Let's begin on the surface that our binder covers. The target is a response regulator from Dyadobacter alkalitolerans, possibly just one domain of it, and the site spans two helical stretches and the loops beside them, with hydrophobic side chains bordered by charged ones.

Here is the target: MFIKTLLKMHILIAEDDQDDQEIIKLALDRLDVNISLKMVENGQQALDYLSLLADDQLPCMAILDMNMPVMNGLQTLELMNAQQRCKQIPKVIFSTSDSADYKAKSLDHGAVDYVVKPLSLKEFVVCLDKMIDYCRGK

And here is our starting design, a minibinder of 68 residues: SLTEEDVLDRIEQFTQAARDLGYSDDEIAEMLLFILDGIPIDSPEGRREAVLGLRYRLKRAREARARQ

Structure prediction before any mutation:
């Protein structure tokens, strides 16, 4: 029982906006998947959290908001990819912007996807369902 | 806890705020239908989700207008 709890898959989410955090949590609840969330509010907190984990406790993927205070999504992406133990974690940039430039930069810096934040809870459920495929069978 | 009347008040607040941002009544109606689709406001959980959805969509609308 204890070992199974320690091996439960989780997604790291860096998102500073509490409404966005709440919608993401509700959307994941509706998917009824056995994946937990670790929410942090900026890129530095994401890196600090990862530094506390053993290699077998690393998240199965990370979702990084593009715009965060202290350390933004692209900076976080770059620093994670500079660490060998974090390089294998699939990283998705999550943004309110549909800019082709931001998308190109994100993919060039090693994001596996660039996803525009949906406008409704219904769309968040669909969007998150597709993103968590990186945890299900990459 | 949120009542059905509370949700209706938040819809009216959303409508007025979106008008102040320059959205047409047709655009606002479409936003509201999209936000509220499939959310049962006869339950406390549904009412909370409706209020969150309205607040989130208005935040996104304000962000979009600030870029202009």
């Amino acid at each position: 029982m204890f070992i199974k709890t320690l091996l439960k898959m989780h997604i790291l989410i860096a998102e500073d906006d509490q409404d966005d955090q709440e919608i993401i949590k509700l959307a994941l609840d509706r998917l009824d998947v056995n994946i937990s969330l670790k929410m942090v509010e900026n890129g530095q907190q994401a890196l600090d959290y990862l530094s506390l984990l053993a290699d077998d406790q690393l998240p199965c993927m990370a979702i990084l908001d593009m715009n965060m205070p202290v350390m933004n999504g692209l900076q976080t992406l770059e620093l994670m990819n500079a660490q060998q133990r974090c390089k294998q974690i699939p990283k998705v940039i999550f943004s309110t912007s549909d800019s082709a430039d931001y998308k190109a930069k994100s993919l060039d810096h090693g994001a596996v996807d660039y996803v525009v934040k949906p406008l409704s809870l219904k769309e968040f459920v669909v969007c998150l369902d597709k993103m968590i495929d990186y945890c299900r069978g990459k | 806890s949120l009542t059905e009347e509370d949700v209706l008040d938040r819809i009216e607040q959303f409508t007025q705020a979106a008008r102040d941002l320059g959205y047409s009544d047709d655009e606002i109606a479409e936003m509201l239908l999209f936000i509220l689709d499939g959310i049962p406001i006869d339950s406390p959980e549904g009412r909370r989700e409706a209020v969150l959805g309205l607040r989130y969509r208005l935040k996104r609308a304000r962000e979009a207008r600030a870029r202009q």

Every structure and every change in binding you'll meet is computed, not measured.

The binder meets the target mostly through its third helix. Its R48, R55 and K59 face the target's acidic D17, D19, D20 and E22, while its E49 pairs with the target's R30. Its L52, Y56, R57 and R60 lie across the region around the target's I23 and L119. Each trial mutates the best binder so far, which I'll call the baseline.

We start with R to K at position 57, and this variant, modelled with the target, is seemingly a weaker binder. The arginine, in helix 3, rests against the target's L119; with lysine, the binder cannot be placed reliably. Positive charge alone is apparently not enough here, and we keep the arginine.

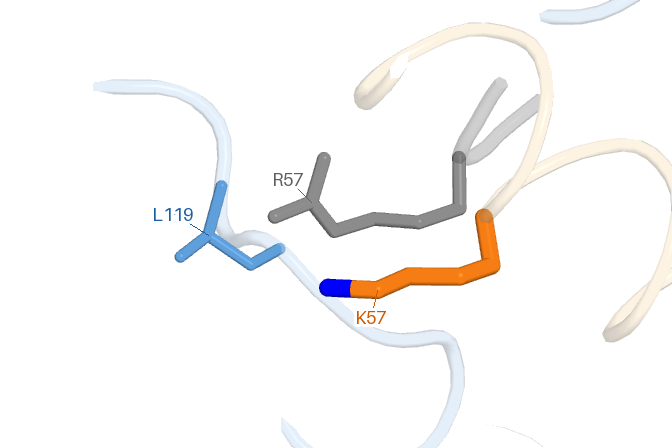
R to K at position 57 beside the target's L119, with the old side chain gray, the new one orange and target residues blue. In every panel, a dashed line is a polar contact in that particular model; the discussion ignores those that don't recur across predictions.

Next, R to L at position 67 is predicted to be neutral for binding. Near the end of helix 3, the arginine only grazes the target's T96, and leucine makes no lasting contact. There seems little to lose, and the baseline stays.

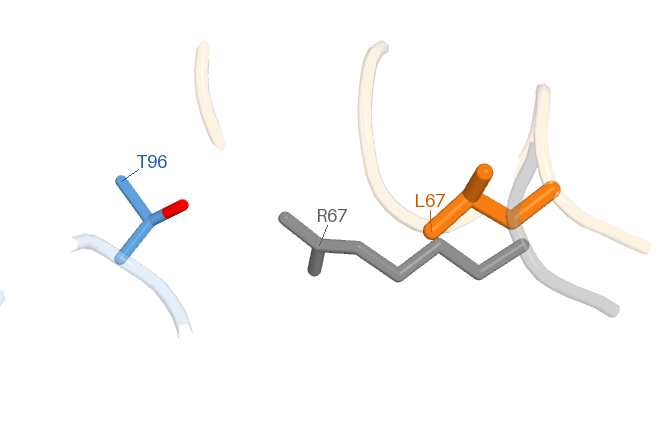
R to L at position 67, with the target's T96.

R to Q at position 48 is computed to be binding-neutral. This helix 3 arginine forms a salt bridge with the target's E22, which glutamine doesn't replace. Other contacts shuffle, with the binder's L52 trading the target's E22 for L26. The bridge looks dispensable, but without a gain we leave the mutation behind.

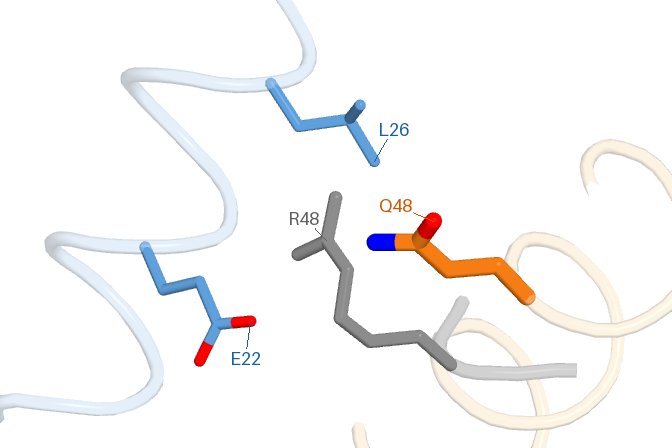
R to Q at position 48, with the target's E22 and L26.

Now a quick look at R to N at position 55 with R to Y at position 60: the pair seems to hurt predicted binding badly. In helix 3, R55 pairs with the target's D19, while R60 lies against the target's T96 and L119 and hydrogen-bonds to the backbone of K117 and P118. The double mutant finds no convincing position on the target, so we drop it without knowing which mutation is responsible.

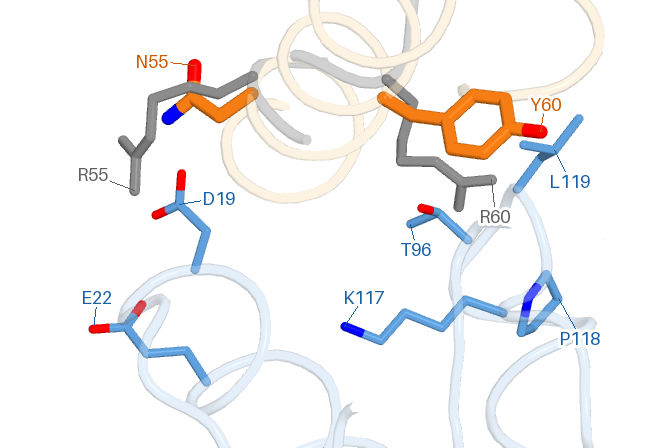
R to N at position 55 and R to Y at position 60, with target residues including D19, T96 and L119.

From what the model says, L to Y at position 52 with Y to W at position 56 likely diminishes binding greatly. In the middle of helix 3, L52 touches the target's E22 and I23. Y56 nestles against the target's I23, L119 and F124 and hydrogen-bonds to the backbone of P118. With both enlarged, no dependable complex emerges, perhaps for lack of room. The baseline holds.

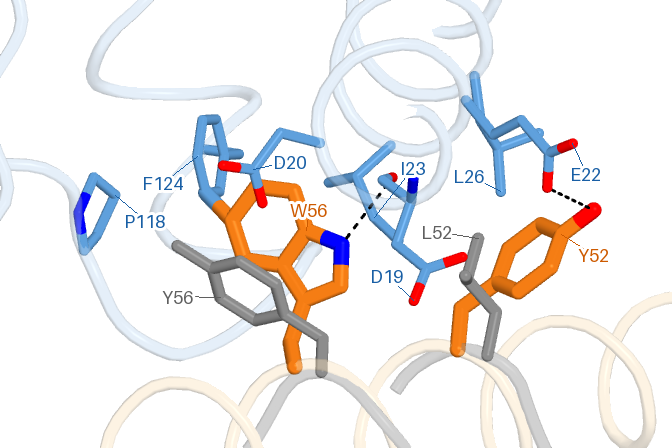
L to Y at position 52 and Y to W at position 56, with target residues including E22, I23, P118 and F124.

The variant with R to D at position 57 is modelled as a weaker binder. A short acid replaces the long side chain that lay on the target's L119, and the binder's placement becomes uncertain. Since lysine also falls short, I suspect arginine's reach or flat guanidinium group matters, and again we keep it.

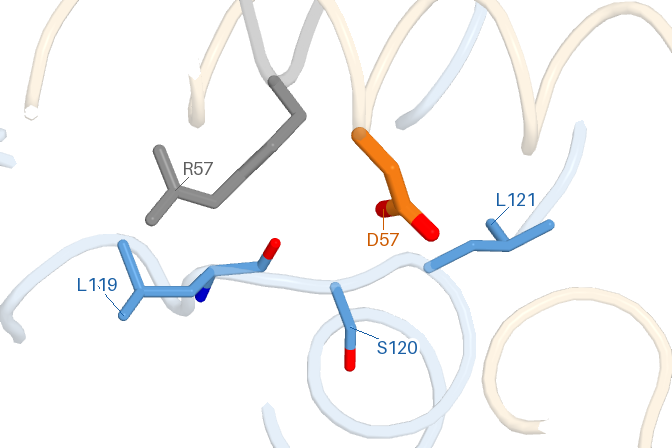
R to D at position 57, with the target's L119, S120 and L121.

Applied to this binder, R to M at position 60 is predicted to be neutral. Methionine still covers the target's T96 and L119 but gives up the hydrogen bonds to the K117 and P118 backbone. That suggests a long side chain that packs well can suffice here. The baseline retains R60.

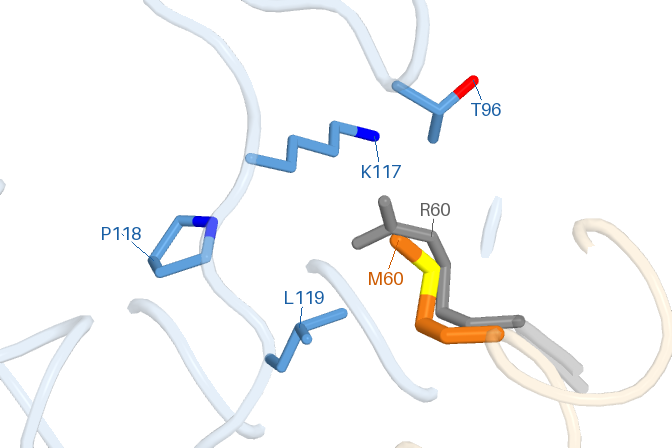
R to M at position 60, with the target's T96, K117, P118 and L119.

F to S at position 34 is a large predicted gain for binding. The phenylalanine, in helix 2, presses on the target's S120 and E123, whereas serine merely brushes them. Why would less contact help? Possibly a bulky hydrophobic ring suits this polar edge poorly, and a small polar residue lets the binder settle. This becomes our baseline.

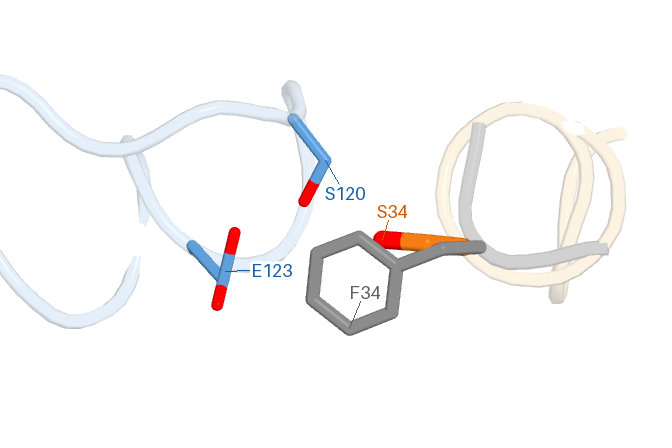
F to S at position 34, with the target's S120 and E123.

On to R to A at position 62, which seems to hurt binding in the prediction. Neither side chain at this helix 3 position holds a contact with the target, so the contacts don't explain the loss. We keep the arginine.

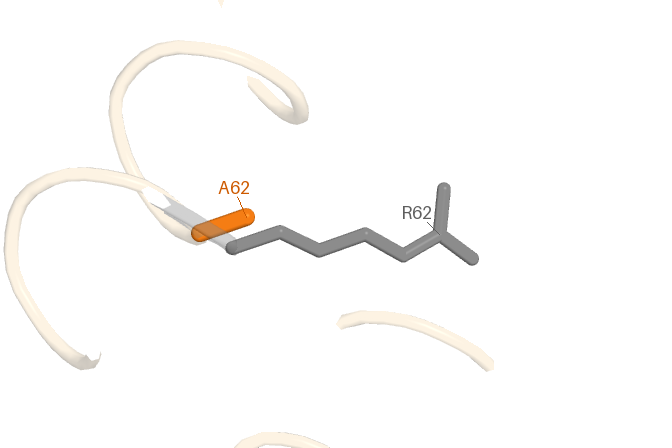
R to A at position 62, with no target residue near enough to draw.

According to the model, L to A at position 33 likely diminishes binding. This helix 2 position engages the target neither before nor after, yet the binder's R60 loses the target's T96 and K117 and picks up D20, and its R55 no longer packs against the target's D19. The leucine may support the fold that presents helix 3, and it stays.

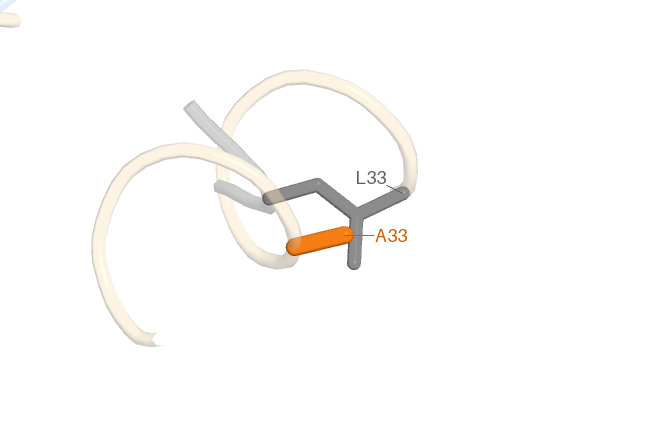
L to A at position 33, with no target residue within drawing range.

Take R to Y at position 55 together with Y to L at position 56: modelled in complex, this is seemingly a far weaker binder. In the current baseline, R55 bridges to the target's D19 and E22, and Y56 joins hydrophobic packing to its bond with the target's P118. The replacements supply neither the charge at 55 nor the hydroxyl at 56, and no trustworthy complex results. We take neither forward.

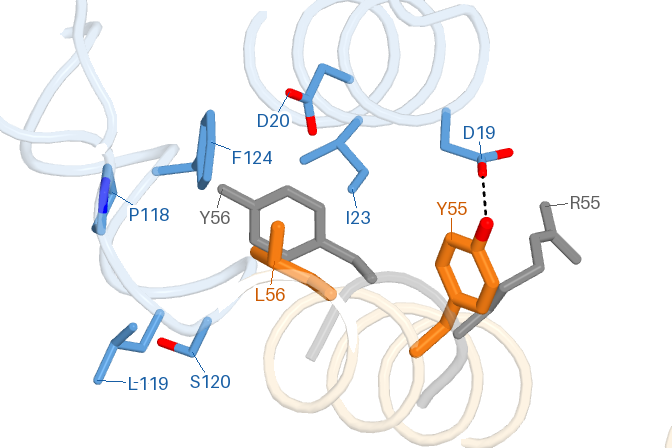
R to Y at position 55 and Y to L at position 56, with target residues including D19, I23, P118 and F124.

L to A at position 52 is predicted to be highly beneficial for binding. Leucine lies against the target's D19, E22 and I23, while alanine touches only E22. My reading is that leucine crowds a partly acidic surface, and that alanine, small and comfortable in a helix, lets its neighbours fit better. A52 joins S34 in the baseline.

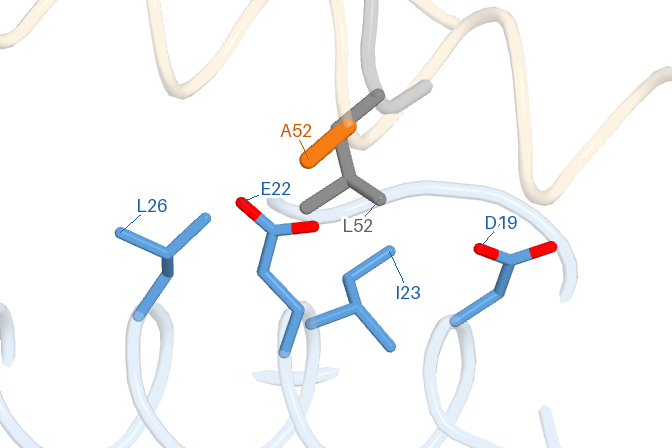
L to A at position 52, with the target's D19, E22, I23 and L26.

Y to L at position 56, now on its own, is a large computed loss. Leucine still reaches the target's I23 and F124, but loses tyrosine's contact with D20 and L119 and its hydrogen bond to P118. The binder's R60 also lets go of the target's backbone. Being hydrophobic appears insufficient here, so the tyrosine stays.

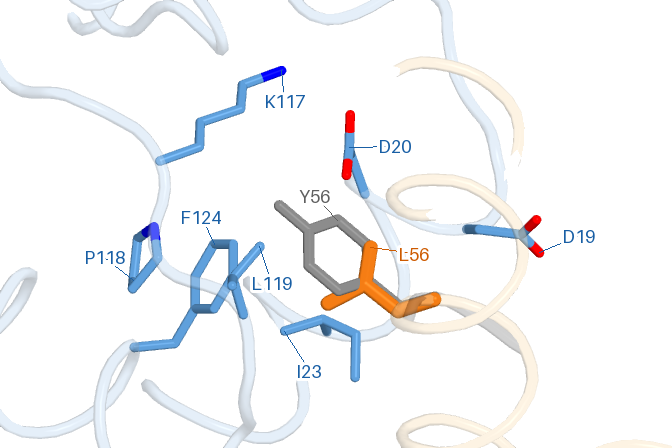
Y to L at position 56, with target residues including D20, I23, P118, L119 and F124.

A quick pass on E to L at position 49: it seems to hurt predicted binding severely. Like the glutamate in this helix 3 position, leucine lies against the target's L26 and L121, but it cannot form the salt bridge to R30. That points to the charge pair as the valuable part, and we keep E49.

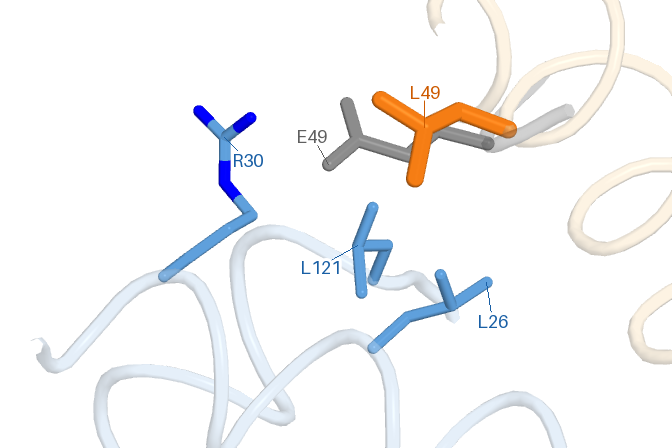
E to L at position 49, with the target's L26, R30 and L121.

The model says that E to D at position 49 with R to Q at position 55 likely weakens binding. The shorter aspartate keeps the target's R30 and L121 but no longer reaches L26. Glutamine offers a hydrogen bond to the target's D19 in place of salt bridges to D19 and E22. Either change could account for the loss, and neither is kept.

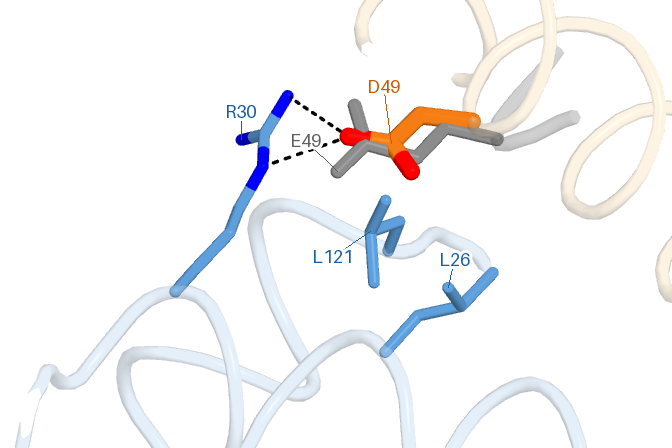
E to D at position 49, with the target's L26, R30 and L121.

With Y to F at position 56, the modelled variant is seemingly a much weaker binder. Phenylalanine preserves the ring's packing against the target's D20, I23, L119 and F124. What goes is the hydroxyl and its hydrogen bond to the P118 backbone, which makes this clean evidence that the bond matters in the model. We stay with tyrosine.

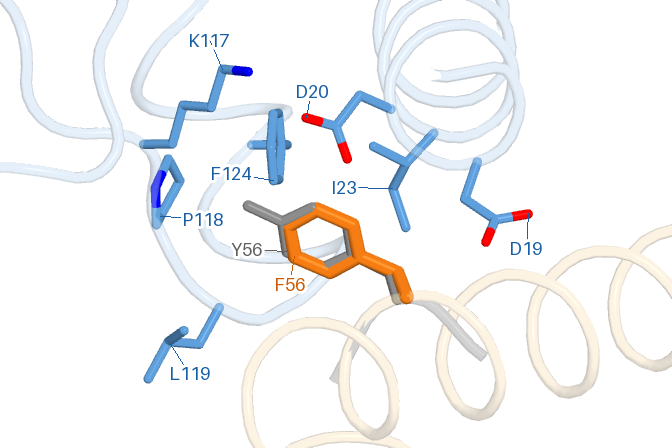
Y to F at position 56, with target residues including D20, I23, P118, L119 and F124.

Applied together, E to A at position 5 and P to D at position 40 are predicted to benefit binding. Position 5 is in helix 1 and position 40 in the loop before helix 3, and neither has a persistent target contact before or after. Nearby, though, the binder's D37 now packs against the target's K122, and its I39 against the target's L121. Removing proline may let the loop adjust, but we can't separate the two mutations. Both enter the baseline.

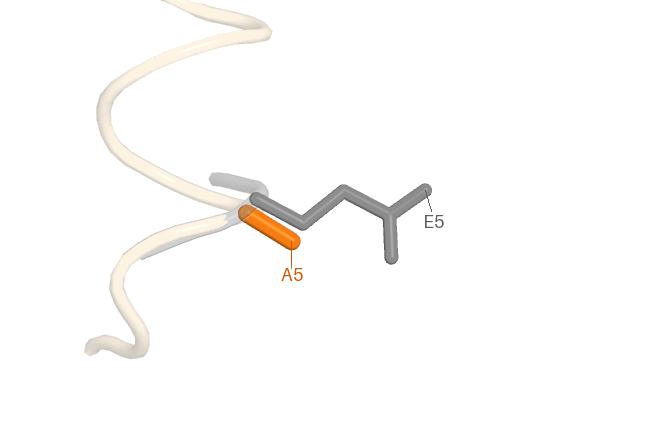
E to A at position 5, with no target residue close enough to show.

R to I at position 55 with Y to M at position 56 is a heavy loss for predicted binding. Both new side chains find packing, but the salt bridges to the target's D19 and E22 and the hydrogen bond to its P118 disappear. The binder shifts, its R10 and E45 pairing with the target's E22 and R30 as its loop loses contacts with the target's K122 and R30. The new pairings apparently don't compensate, and the baseline stands.

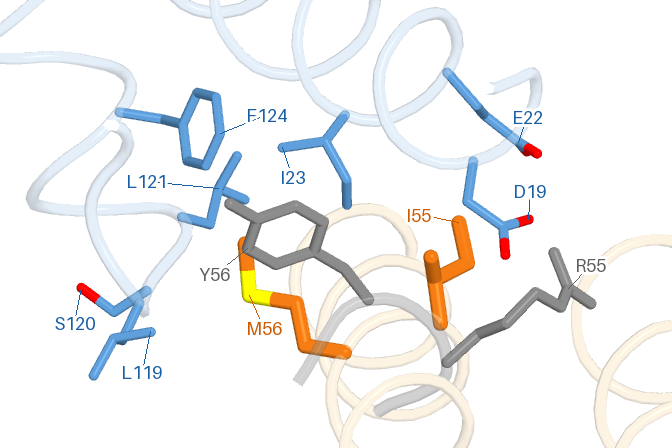
R to I at position 55 and Y to M at position 56, with target residues including D19, E22, I23, L119 and F124.

By the model's account, A to D at position 5 with A to Y at position 52 likely diminishes binding sharply. Position 5 still makes no stable contact. Where alanine touched only the target's E22, tyrosine hydrogen-bonds to it and also reaches I23 and L26, while the binder's D37 loses its salt bridge to the target's K122. Crowding at 52 would fit the earlier trials, although this pair doesn't isolate it. We keep both alanines.

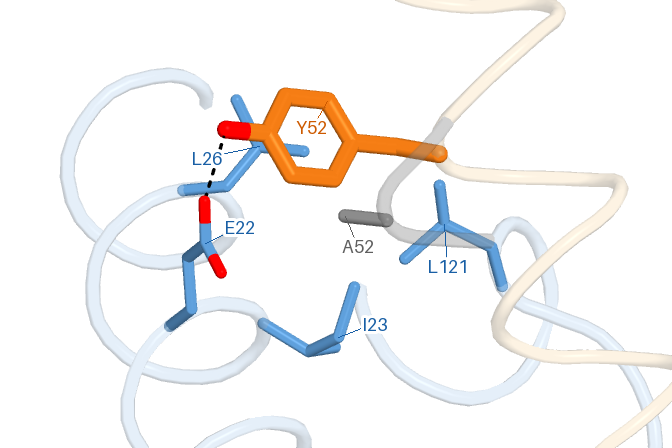
A to Y at position 52, with the target's E22, I23, L26 and L121.

So the best design carries F to S at position 34, L to A at position 52, E to A at position 5 and P to D at position 40. Its complex is modelled with confidence, and it is predicted to bind far better than the starting design.

Here is its sequence: SLTEADVLDRIEQFTQAARDLGYSDDEIAEMLLSILDGIDIDSPEGRREAVAGLRYRLKRAREARARQ

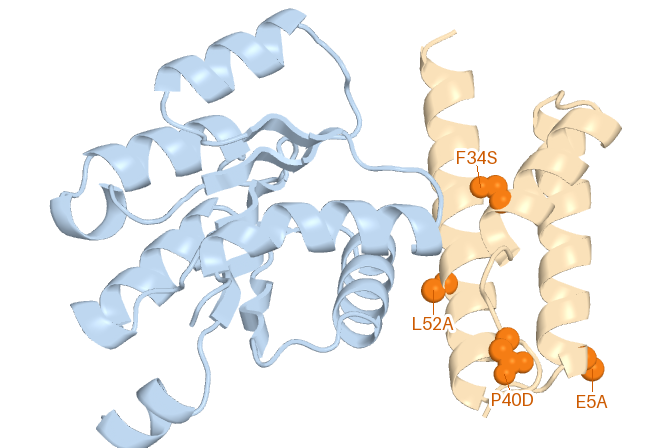
The whole final complex, with the target pale blue, the binder pale orange and the side chains that differ from the start as orange spheres.

What, then, does this target want? The predictions favor a helix anchored by tyrosine at binder position 56, its ring against the target's I23, L119 and F124 and its hydroxyl on the P118 backbone. They favor glutamate at 49 for the target's R30, and arginine at 57 over the target's L119. The binder's R55 and K59 complement the acidic patch, though R55 changes only alongside other mutations and K59 goes untested. Position 60 accepts arginine or methionine, and 48 and 67 each tolerate losing their charge.

Around that core, the predictions favor small side chains, alanine at 52 and serine at 34, along with A5 and D40 as a pair. They argue against bulk at 52 or 34, against giving up the hydroxyl at 56 or the charge at 49, and against trimming the binder's L33 or R62 to alanine, even though neither holds on to the target directly.